# Substitutions in a nanobody against a Bacillales GCN5 family acetyltransferase

Target acetyltransferase: MKIRMGTIEDVTSIAQVHVASWQTTYKGIISDDYLNNLSVESRLNNWNGVFQNPKPDHAVIVVENDDGAIVGFTHGGKCRSEQYNFDSEVYSIYLLKEYQGQGYGKALFSTLINHLKLHNYHSCMLWVLADNSAKAFYSSLGGKIFAEKDIQIGNDILKELAFGWDELV

Starting nanobody: EVQLVESGGGLVQPGGSLRLSCTASGMFSSDSVRGWYRQAPGNQRELAATISRRGRTKYADSVKGRFTISRDKNTVYLQMNSLKPEDTAVYYCHLEPYRSAPDDDFYWGQGTQVTVSS

The site spans helices carrying target Trp22, Tyr26 and Asn46, strands carrying Tyr91 and Ile151, and a loop carrying Arg80. The nanobody's CDR3 lies against these residues, while its framework meets target Arg43, Asn45, Asn46 and Gln52 to Pro54. Both chains are numbered sequentially, without an antibody numbering scheme.

Nothing here has been assayed: all structures and effects on binding are model predictions. Each mutant is made from and compared with the template, the best design so far.

## F106W

F106W, in CDR3, is predicted to be tolerated, with no clear gain. Like Phe106, Trp106 rests against target Val50, His75, Arg80 and Tyr91. This patch apparently has room for a larger aromatic ring but offers it no new partner. The template keeps Phe106.

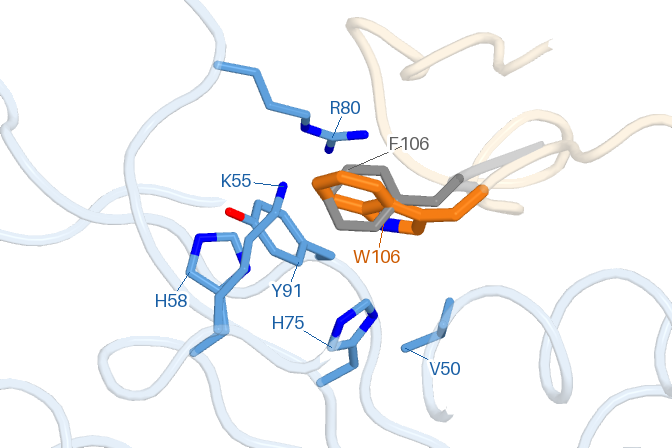
F106W beside target Val50, His75, Arg80 and Tyr91, with the old side chain gray, the new one orange and target residues blue. These views use one predicted model apiece and draw its polar contacts as dashes; only those that persist from model to model count as bonds in the text.

## E96W and S100A

With E96W and S100A in CDR3, predicted affinity is essentially unchanged. Trp96 lies against target Arg80 as Glu96 does, and Ala100, like Ser100, only grazes the target. Framework Glu1 and Gly109 lose backbone hydrogen bonds to target Tyr34 and Asn45. Neither substitution is kept.

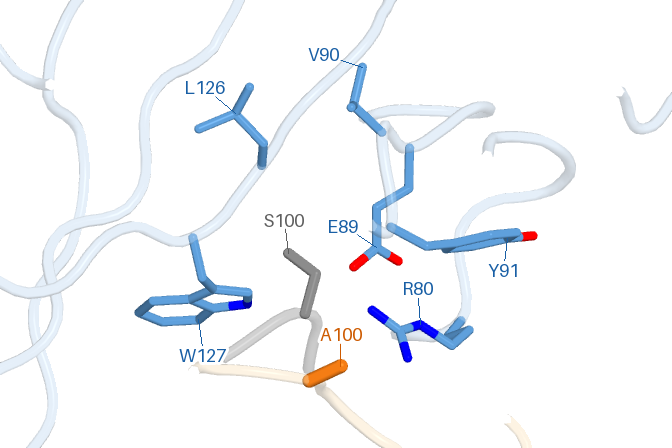
S100A near target Arg80, Glu89 and Trp127.

## P97A and F106Y

The CDR3 pair P97A and F106Y is predicted to weaken binding. Ala97 gives up the proline's faint contact with target Arg80. Tyr106 retains target Val50, His75 and Tyr91 but also leaves Arg80. A looser loop or a poorly placed hydroxyl could be responsible, and new hydrogen bonds from binder Asp103 to target His18 and Trp22 do not compensate. The template stands.

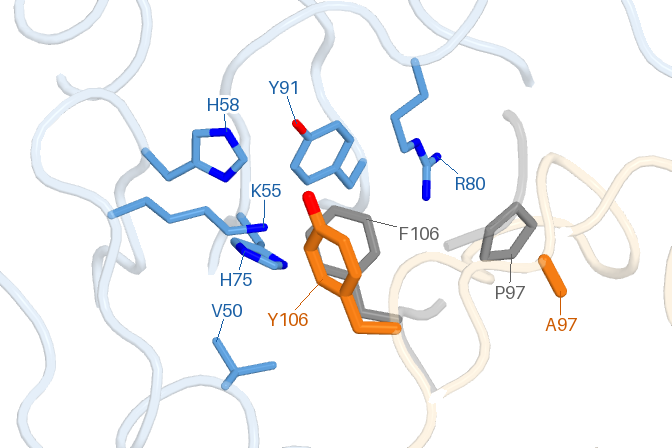
F106Y and P97A with target Val50, His75, Arg80 and Tyr91.

## F28I

F28I, in CDR1, is predicted to strengthen binding. Neither Phe28 nor Ile28 touches the target consistently in this comparison, so the contacts do not explain the gain. An indirect effect on loop shape is possible. This mutant becomes the template.

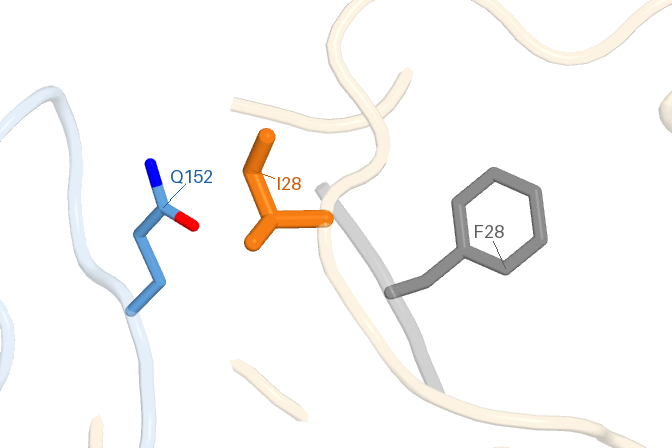
F28I near target Gln152, with the old binder overlaid on the new pose.

## S100E

Predicted affinity falls with S100E in CDR3. In the current template, Ser100 hydrogen-bonds to target Arg80. Glu100 forms no salt bridge in its place and merely brushes target Ile151, while binder Glu96 loses its contact with Arg80. The longer, charged side chain may be hard to seat here, despite the nearby arginine. Ser100 stays.

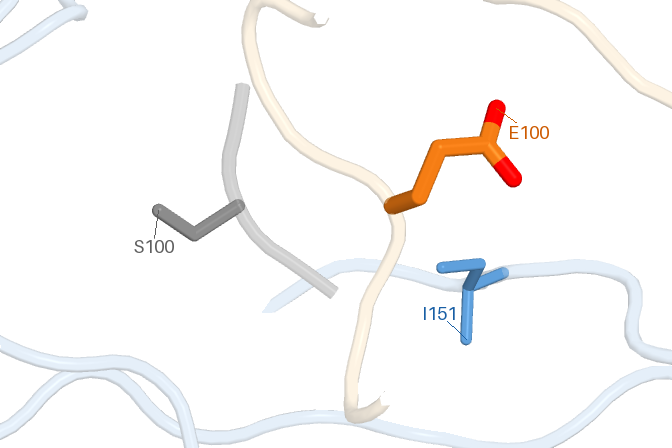
S100E near target Ile151, with the old binder overlaid on the new pose.

## P102L and D105L

The modelled interface improves with P102L and D105L, both in CDR3. Pro102 sits against target Trp22, Leu129 and Ile153; Leu102 keeps these and also reaches Tyr26, Ile30 and Ile151. Leu105 trades the aspartate's hydrogen bonds to target His75 and Ser92 for packing against His18, Asn46 and Trp47. Binder Ala101 also gains a backbone hydrogen bond to target Glu160.

Better burial of aromatic and aliphatic surface is a plausible cause, though the share of each leucine is unknown. Both enter the template.

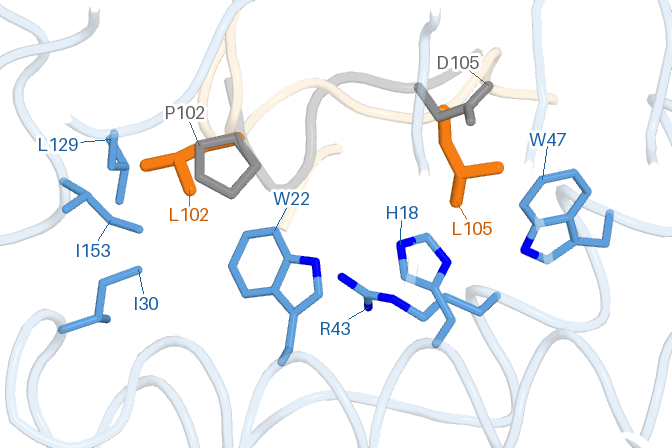
P102L and D105L among target His18, Trp22, Ile30, Trp47, Leu129 and Ile153.

## D104I

D104I, in CDR3, is predicted to be severely damaging. Asp104 hydrogen-bonds to target His18, Trp22 and Tyr94, whose side chains can all donate to a carboxylate. Ile104 lies against target His18, Tyr91, Ser92 and Tyr94 but cannot accept those bonds. Although lined with rings, this pocket appears to need a polar partner. Asp104 is retained.

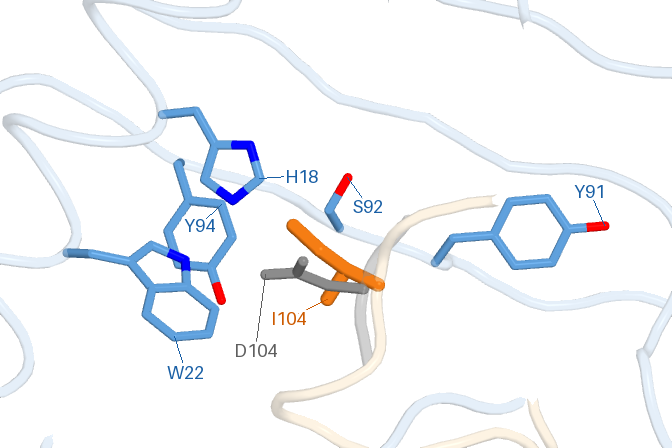
D104I with target His18, Trp22, Tyr91, Ser92 and Tyr94.

## Y98T, D104Y and L105V

The CDR3 mutant carrying Y98T, D104Y and L105V is predicted to bind much more weakly. Thr98 loses the tyrosine's hold on target Arg80 and Ser81. Tyr104 abandons the aspartate's hydrogen bonds, bonds to target Arg43 and takes over the His18, Asn46 and Trp47 surface that Leu105 covers in the template. Val105 moves to target Arg80 and Tyr91. Losing Asp104 may be enough to explain the drop, but all three positions lose their original partners. None of the substitutions is kept.

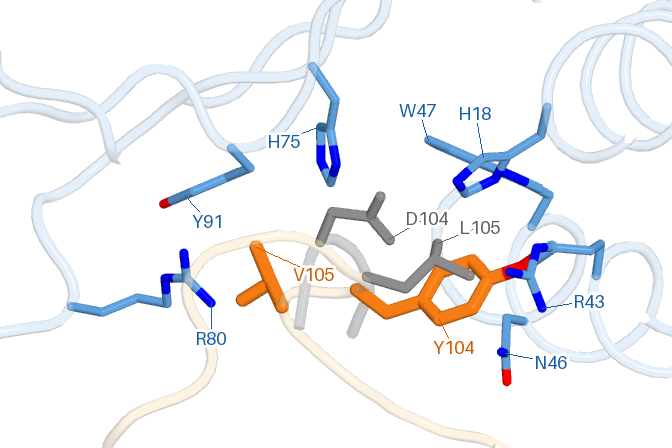
D104Y and L105V with target His18, Arg43, Asn46, Trp47, Arg80 and Tyr91.

## Y98N, S100R and L105V

Predicted affinity falls sharply with Y98N, S100R and L105V in CDR3. Asn98 scarcely reaches target Arg80. Ser100 hydrogen-bonds to target Glu160 in this template, whereas Arg100 only skims that residue and its surroundings. Val105 keeps target Asn46 but loses His18 and Trp47, suggesting that it is too short to span the patch. These losses may add up, and the template is unchanged.

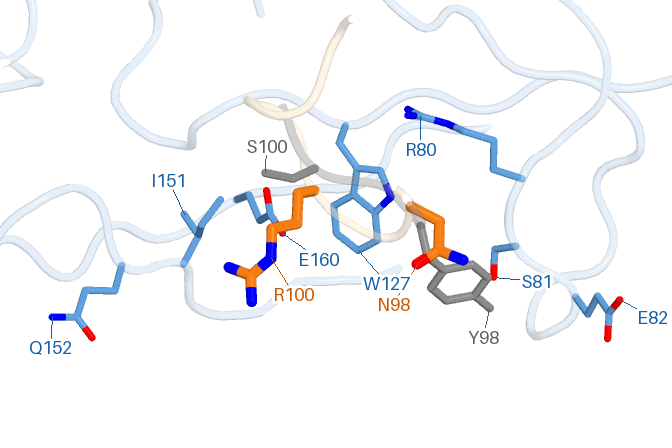
S100R and Y98N near target Arg80, Ser81, Trp127 and Glu160.

## S100M, L102F and F106I

Together, the CDR3 substitutions S100M, L102F and F106I are predicted to weaken binding greatly. Met100 exchanges the hydrogen bond to target Glu160 for packing on Arg80, Ser81, Tyr84, Glu89 and Trp127. Phe102 adds target Trp127 and Val128 but loses Ile30. Ile106 leaves the phenylalanine's partners, target His58, Arg80 and Tyr91, and hardly touches anything. Vacating that patch may outweigh the new packing, though no substitution is tested alone. The mutant is set aside.

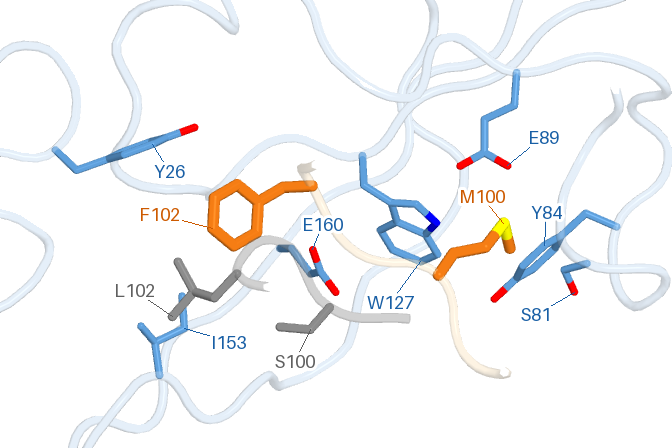
L102F and S100M with target Tyr26, Tyr84, Trp127 and Ile153, the old binder overlaid on the new pose.

## Y98H and L102Y

The modelled interface deteriorates with Y98H and L102Y in CDR3. His98 has no lasting contact where Tyr98 meets target Arg80 and Ser81. Tyr102 gains a hydrogen bond to target Tyr34 but loses Tyr26, Ile30 and Leu129. A flat, polar-tipped ring may fit this hydrophobic pocket less well than leucine, although the loss at position 98 could matter as much. Neither is carried forward.

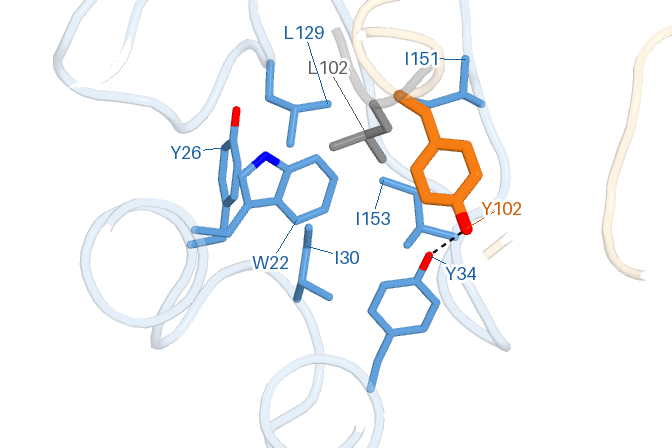
L102Y among target Trp22, Tyr26, Ile30, Tyr34 and Leu129.

## D104K

D104K, in CDR3, is predicted to be strongly damaging. The hydrogen bonds to target His18, Trp22 and Tyr94 disappear. Lys104 lies instead against target Tyr91 and Trp127, with its positive charge close to Arg80. Repulsion may add to the cost, but uncharged isoleucine also fares badly, which points to the missing carboxylate as the shared cause. Asp104 stays.

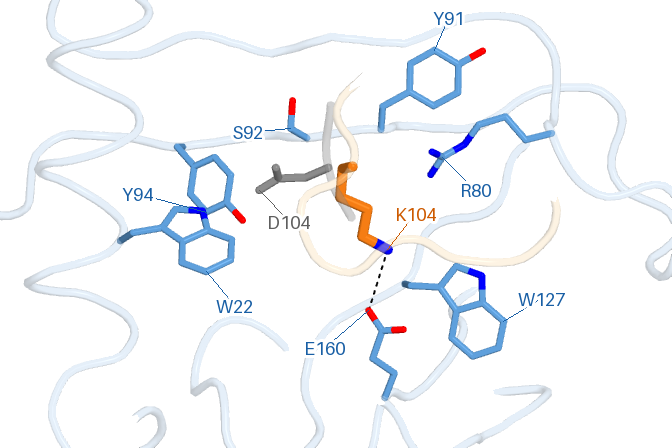
D104K with target Trp22, Arg80, Tyr91, Tyr94 and Trp127.

## S32N, R34M and R99G

The mutant combining S32N and R34M in CDR1 with R99G in CDR3 is predicted to bind more tightly. Positions 32 and 34 have no persistent target contact before or after. Arg99 packs against target Trp127 and Lys149, bringing like charges together, whereas Gly99 accepts a backbone hydrogen bond from Lys149. Relief of repulsion is an appealing explanation, but indirect help from CDR1 cannot be excluded. All three join the template.

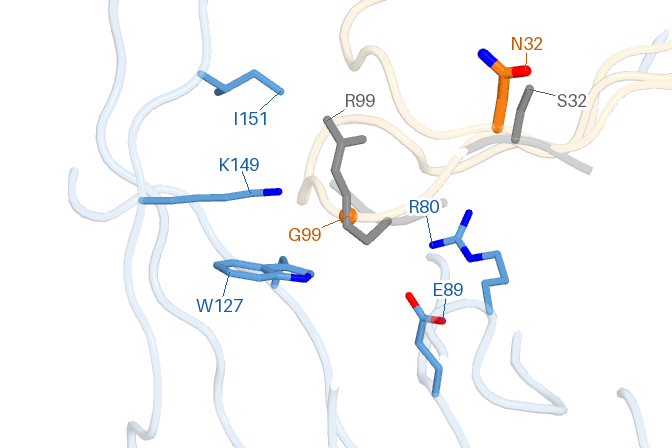
R99G and S32N, with target Arg80, Trp127 and Lys149 drawn.

## Y98H, A101Y and D104P

Y98H, A101Y and D104P, all in CDR3, are together predicted to weaken binding. His98 this time contacts target Arg80 and hydrogen-bonds to its backbone, but loses Ser81. Ala101 nestles against target Trp127, Val128 and Leu129 with a backbone hydrogen bond to Glu160; Tyr101 makes only glancing contacts, perhaps because it is too large. Pro104 touches target Tyr91 and has none of the aspartate's hydrogen bonds. The template is retained.

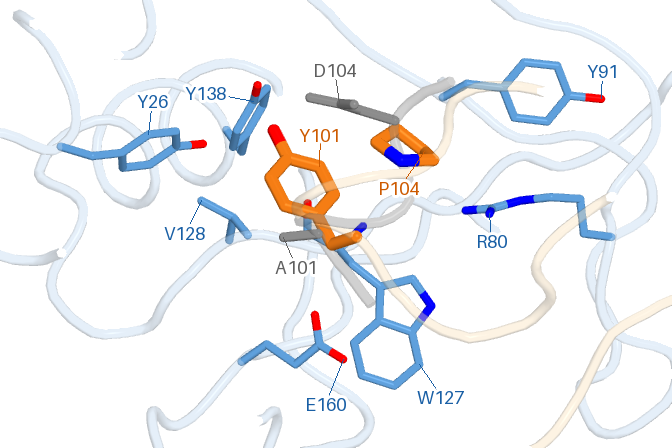
A101Y and D104P with target Tyr91, Trp127, Val128 and Glu160.

## A101I and L105S

Predicted affinity falls with A101I and L105S in CDR3. Ile101 keeps target Leu129 and the backbone bond to Glu160 but loses Trp127 and Val128. Ser105 only skirts the surface that leucine covers. Binder Leu102 also loses target Tyr26, Ile30 and Leu129, suggesting that bulk at 101 or lost support at 105 unseats the loop tip. Neither substitution is kept.

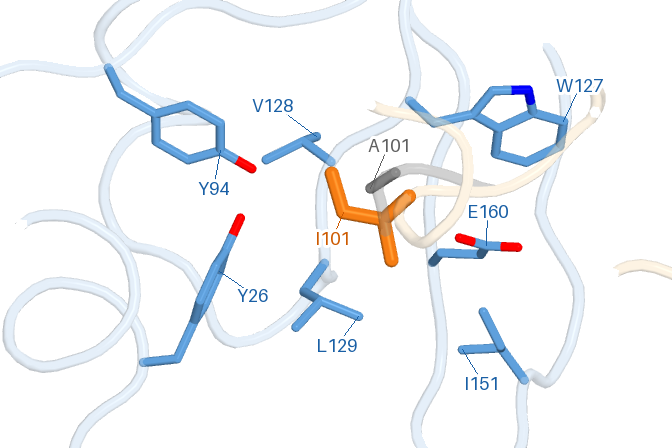
A101I beside target Trp127, Val128, Leu129 and Glu160.

## The final design

The best design carries F28I, S32N, R34M, R99G, P102L and D105L. It is predicted to bind much more tightly than the starting nanobody, and its interface is modelled with confidence. In this model, binder Ile28 does reach target Ile151.

Final nanobody: EVQLVESGGGLVQPGGSLRLSCTASGMISSDNVMGWYRQAPGNQRELAATISRRGRTKYADSVKGRFTISRDKNTVYLQMNSLKPEDTAVYYCHLEPYGSALDDLFYWGQGTQVTVSS

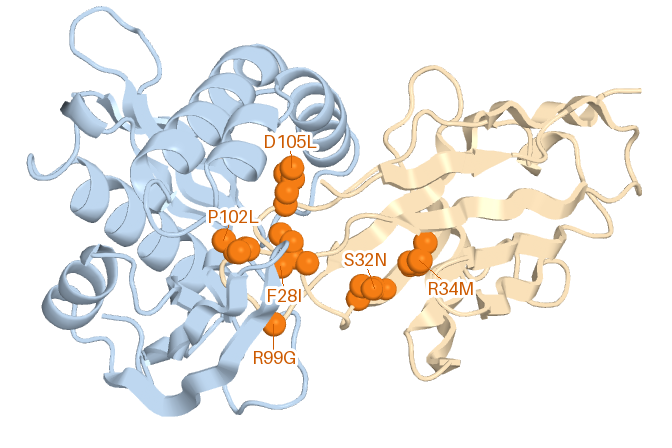
The final complex, with the target pale blue, the binder pale orange and side chains that differ from the start as orange spheres.

## What this target wants

The predictions favor a CDR3 with an aspartate flanked by hydrophobic residues. Binder Asp104 has the firmest support: it hydrogen-bonds to target His18, Trp22 and Tyr94, and either isoleucine or lysine alone causes a large predicted loss. Leu102 suits the pocket around target Trp22, Tyr26, Ile30, Leu129 and Ile153, while Leu105 covers His18, Asn46 and Trp47.

Small residues are favored at binder positions 99 to 101: glycine by target Lys149, serine by Glu160 and alanine against Trp127 to Leu129. Aromatic rings suit the surface around target Arg80, with tyrosine at binder position 98 and phenylalanine or tryptophan at 106. Isoleucine is preferred to phenylalanine at 28, for unclear reasons. Framework Glu1, Tyr37, Gln39, Gln44, Arg45 and Trp108 also carry the interface but are never varied.

The predictions argue against replacing Asp104 or placing glutamate at 100. More tentatively, since the evidence comes from combined substitutions, they disfavor positive charge near target Lys149, bulk at binder positions 100 and 101, aromatic rings at 102 and smaller side chains at 98, 105 and 106.